# Side-chain replacements in a minibinder for the ATP synthase epsilon chain

The starting design is a 72-residue minibinder that sets its third strand and second helix against the strands of its target, the ATP synthase epsilon chain from the Patescibacteria group.

Target sequence: MSKQLKLKIVTPEKLILEEDVFSVTVPTTEGEITILPDHIPLVSGLASGDIVARNKEGEIPIALVGGFVEVKNNENKETEVAILADFAENVGEITEEMIEKAKQKAEELRKQALNKEVVDYEHFETELERSLTRVKIADKWKNKKYQK

Starting design: ERWRFTRDADQRRAFRDLQAQARALGGTISVETGILRLSDPRQSYRFPISPDTPDEIVLEYARAFVSYLERR

Computed backbone of the complex, before any changes:
């Protein structure tokens, strides 16, 4: 029986995923890593991209912008992985309509920058990164088999 | 910002302690209207928060950032 770790992915607004999984692959700021049970303690910043969790039913891809991953072991020697994100979205919940809206939003934001119409620069960069990441990750998984 | 942590002095103290720890490590933790900001000279993480975001969640993000600063 394969050992599992306890994975929790949250944003400030909601819980995105809480499951026991065999592994989780995360895009850290220092490179992509795969976390397995009994992994050493770790805290790292996360780059934008996808998180891929794996259980017996397959892969669970999550689109991610910003955040931290924390790996620790609890009192029962179980490995716990917490991902604290700015934005995270289960890829199975991204519809074709959402992808098209994200493409249009990214194009709109680029036009604002070209016309020098940007008022709140930090909000602008956040919205652009979310739109671009949603499109990129949705395209990556478009024709792949995964858990919805 | 001054409304954050107003009901729990222990949580307010914990947050101030985390801010001090971050500063000692070269980083900054602040709460602005609608934003929890976690930054150092090379990176800035911005987390949208609302009045409904539990203070425990804000503390959890702040603790993770201090841990990140300690290990980088």
């Amino acid at each position: 029986m394969s050992k599992q770790l306890k994975l929790k992915i949250v944003t400030p607004e909601k819980l995105i995923l809480e499951e026991d999984v065999f592994s989780v692959t995360v895009p850290t700021t220092e490179g992509e890593i795969t976390i397995l049970p009994d992994h050493i303690p770790l805290v790292s910043g996360l780059a934008s991209g996808d998180i891929v969790a794996r259980n017996k039913e397959g892969e669970i891809p999550i689109a991610l912008v910003g955040g931290f991953v924390e790996v620790k072991n609890n009192e029962n020697k179980e490995t716990e992985v917490a991902i604290l994100a700015d934005f995270a979205e289960n890829v199975g919940e991204i519809t074709e309509e959402m992808i098209e809206k994200a493409k249009q939003k990214a194009e709109e934001l680029r036009k604002q920058a070209l016309n020098k119409e940007v008022v709140d620069y930090e909000h602008f960069e956040t919205e652009l990164e979310r739109s671009l990441t949603r499109v990129k990750i949705a395209d990556k998984w478009k024709n792949k088999k995964y858990q919805k | 910002e001054r409304w954050r942590f107003t009901r729990d002095a222990d949580q307010r103290r914990a947050f101030r302690d985390l801010q001090a720890q971050a500063r000692a490590l070269g980083g900054t933790i602040s709460v602005e209207t609608g934003i929890l900001r976690l930054s150092d000279p090379r990176q800035s993480y911005r987390f949208p928060i609302s009045p409904d975001t539990p203070d425990e969640i804000v503390l959890e993000y702040a603790r993770a950032f201090v841990s990140y600063l300690e290990r980088r």

The binder's Leu38, Tyr45, Phe47, Phe65 and Tyr68 gather around the target's Phe68. The binder's Ile49, Thr53 and Tyr61 meet the target's loop residue Pro12, while its Ser67 and Arg71 lie against the target's Val43. Arg37 and Arg46 of the binder form salt bridges with Glu122 in a target helix.

All structures and binding effects here are computed estimates, untested by experiment. Each design is made from the running best, initially the starting design, and compared with it.

1. Does the Phe65Ala variant lose or gain affinity relative to the running best? It is predicted to lose a great deal. Phe65, in the binder's second helix, rests against the target's Phe68, and with alanine there the binder cannot be placed reliably. Trading a ring for a methyl group probably leaves a hole in the aromatic cluster.

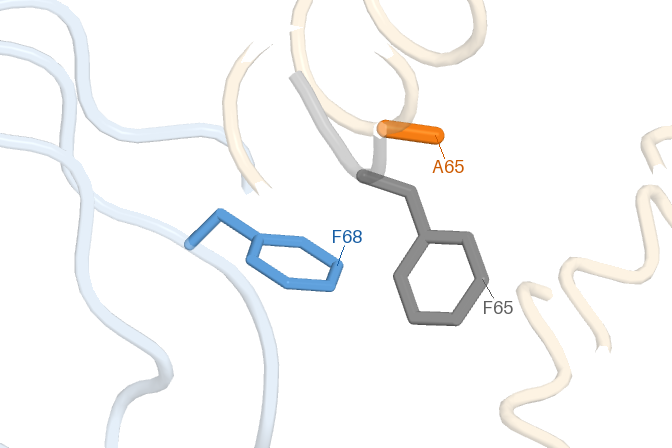
Phe65Ala is shown beside the target's Phe68, with the old side chain gray, the new one orange and the target blue. Dashes in these pictures mark polar contacts in a single prediction; the text goes by what most predictions agree on, which may be fewer bonds.

2. Does Glu60Met + Tyr61Ile impair binding to the target? Yes, predicted binding is impaired. Both original residues sit in the second helix and touch the target's Leu84. Tyr61 also contacts the target's Pro12 and Ala85 and hydrogen-bonds to the backbone of its Val10 and Ala85. Isoleucine's side chain cannot make such bonds, a plausible cost, but the variant's placement is uncertain and this design cannot apportion the loss between its replacements.

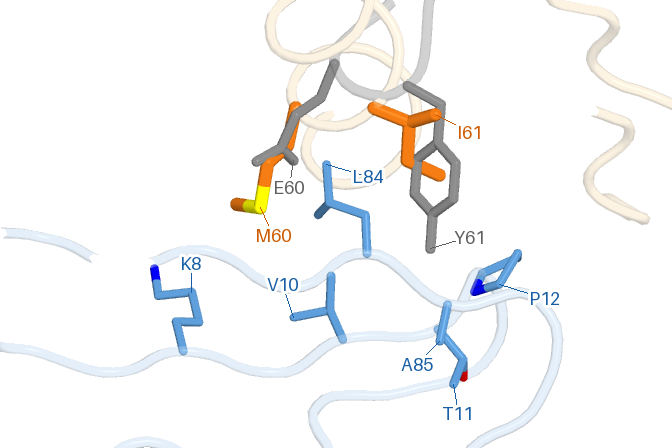
Glu60Met + Tyr61Ile is shown with the target's Lys8, Val10, Pro12, Leu84 and Ala85.

3. Would Phe47Val be a step backward for this binder? Yes, modelled binding worsens sharply. From the third strand, Phe47 reaches across the target's Gly67, Phe68, Ala85 and Asp86. The variant has no dependable bound arrangement. Valine generally suits a strand, but it is probably too short to cover this patch.

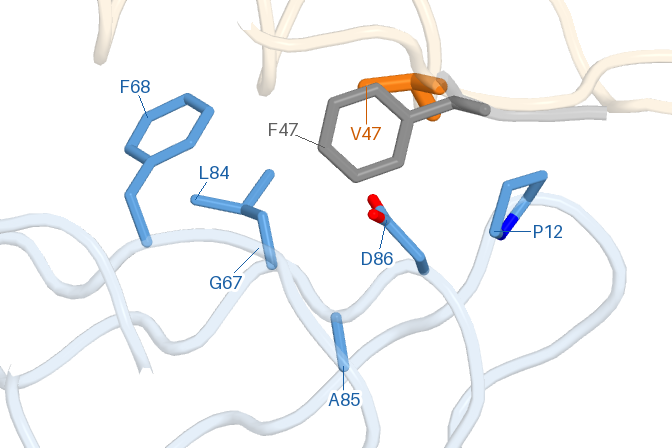
Phe47Val is shown with the target's Gly67, Phe68, Ala85 and Asp86.

4. Is the Tyr61Leu variant going to bind the target worse? Yes, it is expected to, and its new contacts are unresolved. The binder's Glu60 is untouched here, so replacing the tyrosine is enough to cause a loss. Leucine remains hydrophobic, but the ring against the target's Pro12 and the hydroxyl that can bond to its backbone are both gone, and either may matter.

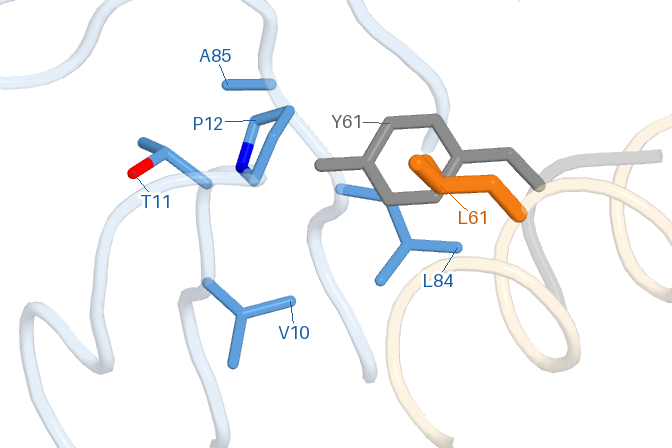
Tyr61Leu appears beside the target's Val10, Pro12, Leu84 and Ala85.

5. Does Arg46Glu weaken binding? Yes, in the prediction it does. Arg46, on the third strand, lies along the target's Glu122 and forms a salt bridge with it. Reversing the charge would turn that attraction into repulsion, a likely explanation, although the variant's position is too uncertain to show it.

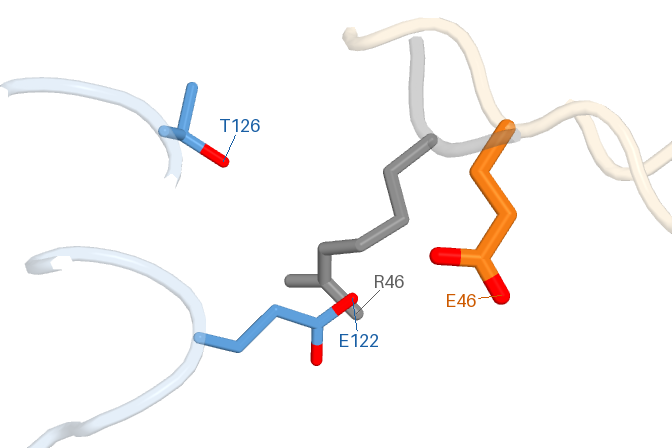
Arg46Glu is shown with the target's Glu122 and Thr126.

6. Is affinity lost or gained with Ala64Phe? Predicted affinity is lost. Ala64, in the second helix, only grazes the target's Val43 and Leu84, and with phenylalanine no clear docking emerges. Light contact need not mean spare room: the small residue may be what lets this helix lie close to the target's strands.

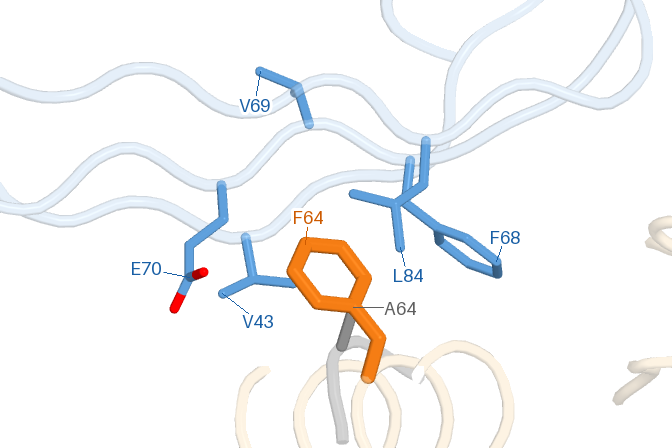
Ala64Phe appears with the target's Val43, Phe68, Glu70 and Leu84.

7. Does Phe65Arg + Tyr68Leu impair binding? Yes, computed binding is severely impaired. Both original rings project from the second helix onto the target's Phe68, and the binder's Tyr68 also meets the target's Ser44. The new contacts cannot be established. Removing the rings and bringing a charge into a hydrophobic cluster probably disrupts it, though each replacement's share is unknown.

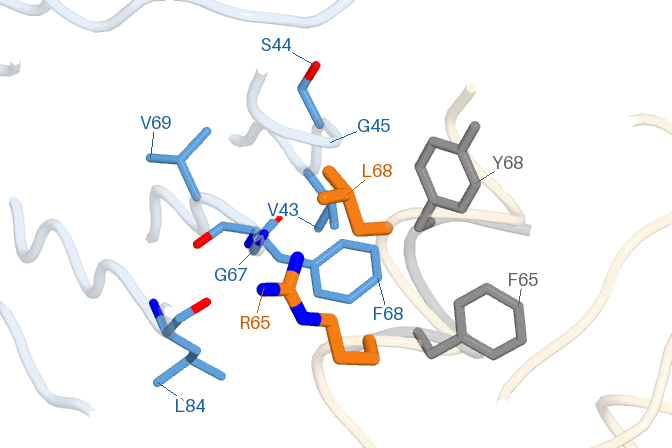
Phe65Arg + Tyr68Leu is laid onto the earlier design's pose, beside the target's Val43, Ser44 and Phe68.

8. Would Arg71Gln be a step backward? No, it is a predicted step forward. Arg71, near the end of the second helix, leans on the target's Val43. Glutamine keeps that contact and adds a hydrogen bond to the same residue's backbone, so its shorter, neutral side chain seems better matched to this stretch of strand. Arg71Gln is carried forward into the running best.

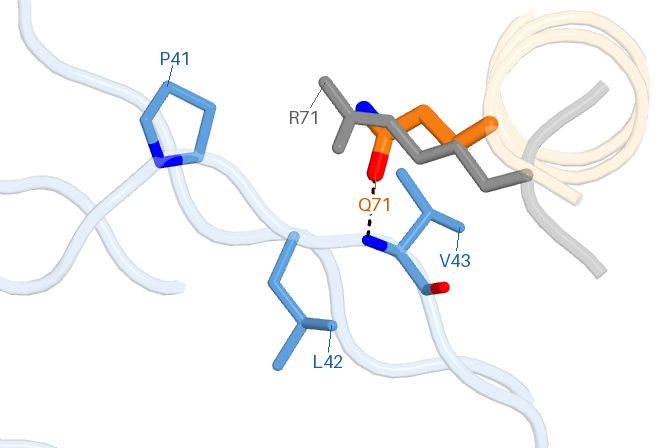
Arg71Gln is shown with the target's Pro41, Leu42 and Val43.

9. Is the Ala64His variant going to bind worse? Yes, far worse by prediction. In the running best, Ala64 sits just within reach of the target's Val43, Glu70 and Leu84. Histidine, like phenylalanine earlier, leaves the bound arrangement in doubt. Crowding would explain both results, and burying a polar ring may add a further cost.

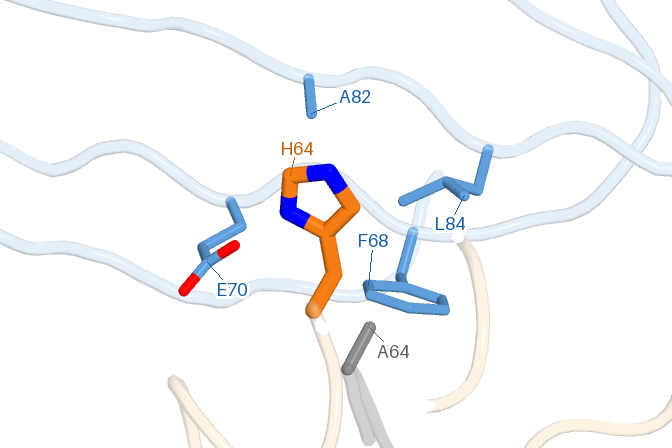
Ala64His appears among the target's Phe68, Glu70, Ala82 and Leu84.

10. Does Arg46Glu weaken binding now that the binder carries Gln71? Yes, modelled binding weakens again. Here Arg46 has a hydrogen bond to the target's Thr126 as well as its contact and salt bridge with Glu122. Glutamate gives these up and puts its negative charge near the target's Glu122, which supports the idea that an acid is mismatched here.

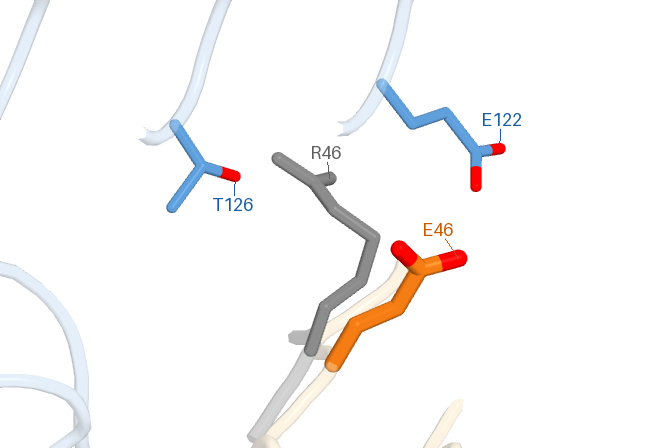
Arg46Glu appears beside the target's Glu122 and Thr126.

11. Does the Phe47Leu variant lose or gain affinity? It loses heavily in the prediction. The ring's contacts with the target's Gly67, Phe68, Ala85 and Asp86 give way to an unreliable placement. Leucine is longer than valine and also hydrophobic, which suggests that this patch needs a broad, flat ring and that greasiness alone is insufficient.

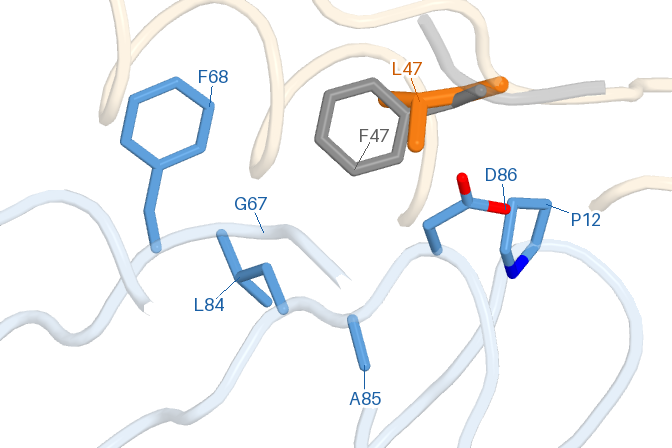
Phe47Leu is shown with the target's Gly67, Phe68, Ala85 and Asp86.

12. Does Tyr45Thr impair binding? Yes, it is expected to. Tyr45, on the third strand, touches the target's Phe68, whereas threonine only brushes the target's Gly67. The binder's Phe47 picks up a contact with the target's Pro12, without making up the difference. Threonine is probably too short to help enclose the target's ring.

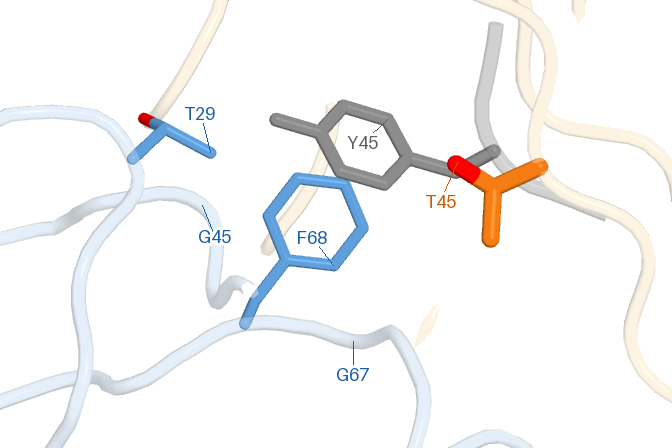
Tyr45Thr appears with the target's Thr29, Gly45, Gly67 and Phe68.

13. Would Phe47Val be a step backward for the binder that carries Gln71? Yes, a large one in predicted binding. Phe47 still spans the target's Gly67, Phe68, Ala85 and Asp86, and valine again yields no trustworthy complex. The hydrogen bond gained at the helix end apparently cannot compensate for the missing ring.

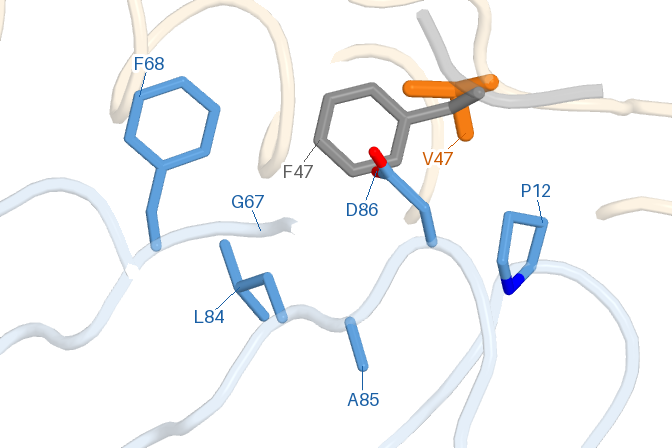
Phe47Val appears beside the target's Gly67, Phe68, Ala85 and Asp86.

14. Is the Phe47Glu variant going to bind worse? Yes, it is computed to bind far worse, and where it would sit is unclear. As with valine and leucine, losing the ring against the target's Gly67, Phe68 and Ala85 may be explanation enough. Glutamate could also bring a negative charge close to the target's Asp86.

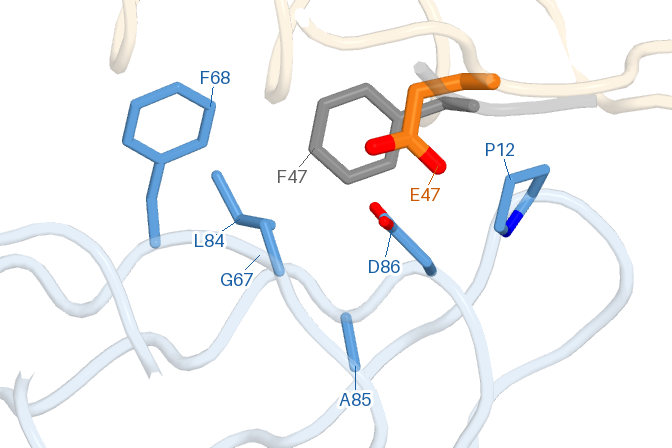
Phe47Glu is shown with the target's Gly67, Phe68, Ala85 and Asp86.

15. Does Tyr61Trp weaken binding? Yes, predicted binding falls steeply. Tyrosine fits against the target's Pro12 and Leu84 while bonding to the backbone of its Val10 and Ala85, but tryptophan's contacts cannot be assigned. The new ring is bulkier and has no hydroxyl. Together with the leucine result, this suggests that the site depends on tyrosine's particular shape and hydrogen bonding.

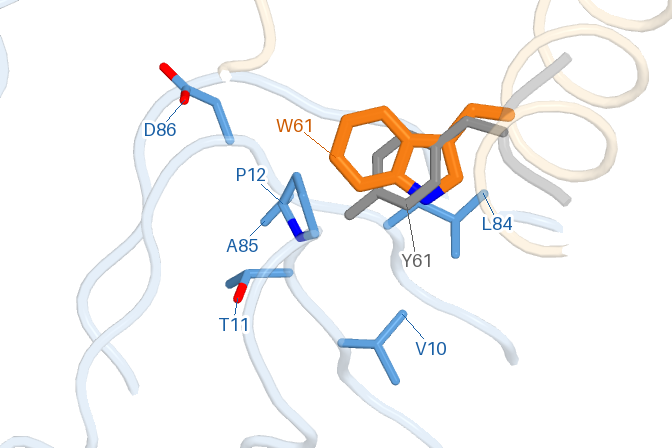
Tyr61Trp appears with the target's Val10, Pro12, Leu84 and Ala85.

16. Is affinity lost or gained with Pro48Arg? Predicted affinity is gained. Pro48, on the third strand, makes only glancing contact with the target's Pro12, Asp86 and Arg130. Arginine hydrogen-bonds through its own backbone to the target's Asp86, lies against Thr126 and forms a salt bridge with Glu127. Proline lacks a backbone NH, so the benefit may come from both backbone and side chain. These gains seem to outweigh the nearby positive charge of the target's Arg130 and the loss of the salt bridge from the binder's Arg46 to the target's Glu122. Pro48Arg joins Arg71Gln in the running best.

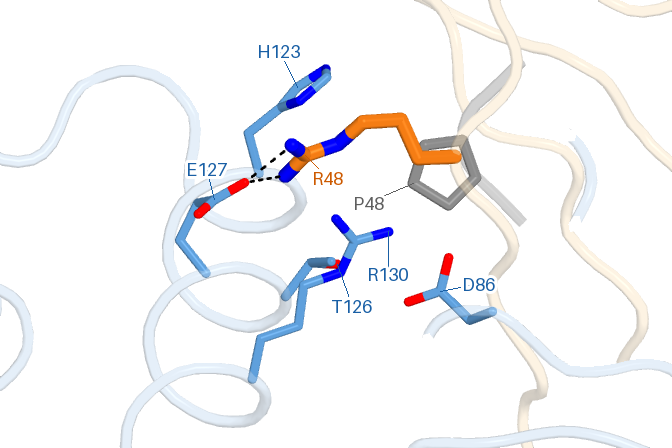
Pro48Arg is shown with the target's Asp86, Thr126, Glu127 and Arg130.

17. Does Phe65Asp impair binding? Yes, modelled binding is badly impaired. Without this ring against the target's Phe68, the binder has no well-defined placement. Aspartate is short, charged and costly to bury, but since alanine also fares poorly, the missing hydrophobic surface is the likely common cause.

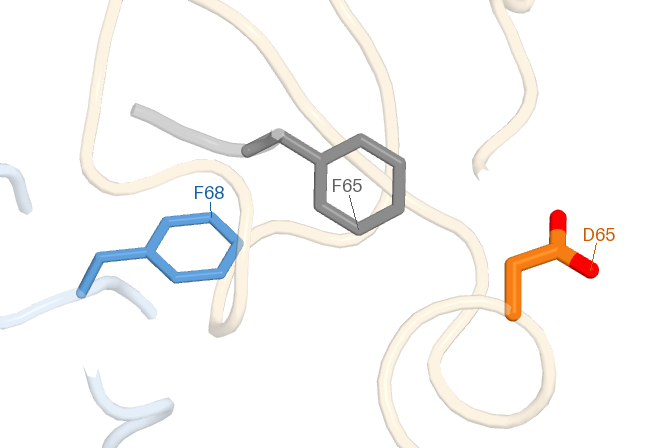
Phe65Asp is laid onto the earlier design's pose, beside the target's Phe68.

18. Would Glu60Val be a step backward? No, the prediction is more like standing still. Valine touches the target's Leu84 from the second helix, as glutamate does, and the binder's Arg48 gains a contact with the target's His123. The negative charge at this position therefore appears dispensable. With no clear advantage to valine, the running best keeps Glu60.

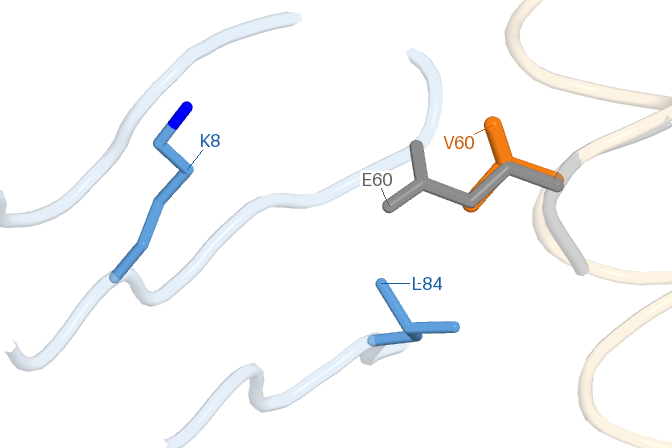
Glu60Val appears with the target's Lys8 and Leu84.

19. Is the Gln43Arg + Tyr45Arg variant going to bind worse? No, it is predicted to bind better. On the third strand, the binder's Gln43 rests against the target's Thr29, which Arg43 only skims. The binder's Tyr45 meets the target's Gly45 and Phe68, and Arg45 keeps the Phe68 contact, perhaps because its long side chain reaches where threonine cannot. These contacts do not explain the gain, and neither replacement can be credited alone. Both are carried forward.

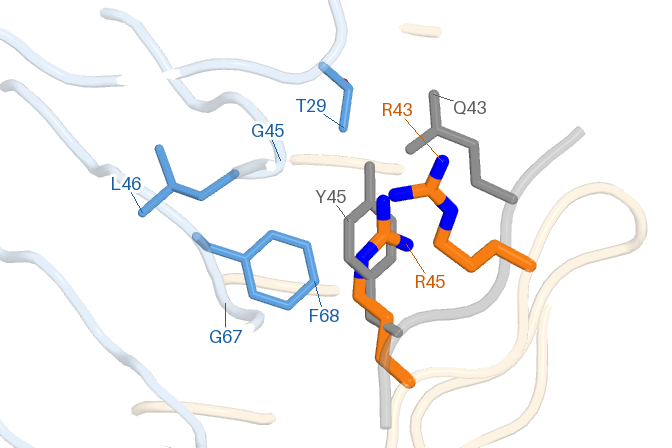
Gln43Arg + Tyr45Arg is shown with the target's Thr29, Gly45, Gly67 and Phe68.

The best design overall carries Gln43Arg + Tyr45Arg + Pro48Arg + Arg71Gln. It is predicted to bind far better than the starting design, and its interface is modelled with confidence.

Final design: ERWRFTRDADQRRAFRDLQAQARALGGTISVETGILRLSDPRRSRRFRISPDTPDEIVLEYARAFVSYLEQR

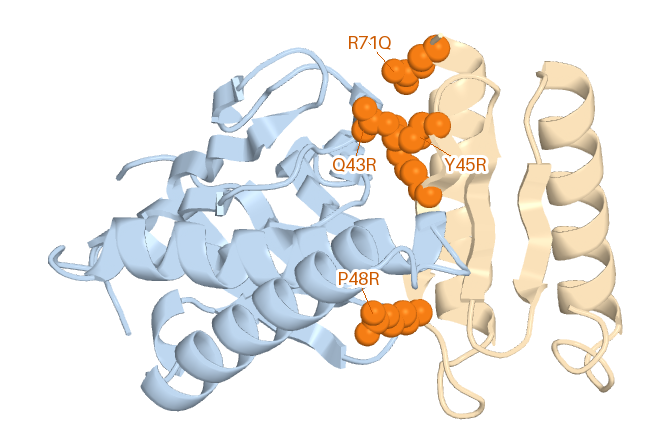
The whole final complex is shown with the target pale blue, the binder pale orange and the side chains that differ from the start as orange spheres.

Against this target, the predictions favor an aromatic core on the binder: Phe47 and Phe65 against the target's Phe68, and Tyr61 beside the target's Pro12, bonded to the backbone of its Val10 and Ala85. The binder's Tyr68 belongs to this core too, although it is never replaced alone. Binder position 64 does best with the small alanine, and position 45 seems to need enough length to reach the target's Phe68.

Around that core, the predictions favor well-placed polar residues: Gln71 to bond with the backbone of the target's Val43, Arg48 to engage the target's Asp86 and Glu127, and arginine over glutamate at binder position 46, next to the target's Glu122. Arginines at binder positions 43 and 45 are favored as a pair, while position 60 accepts either glutamate or valine.

The replacements to avoid, on predicted binding, are smaller or acidic side chains at binder positions 47 and 65, aliphatic residues or tryptophan at 61, bulky rings at 64, a short side chain such as threonine at 45, and a negative charge at 46.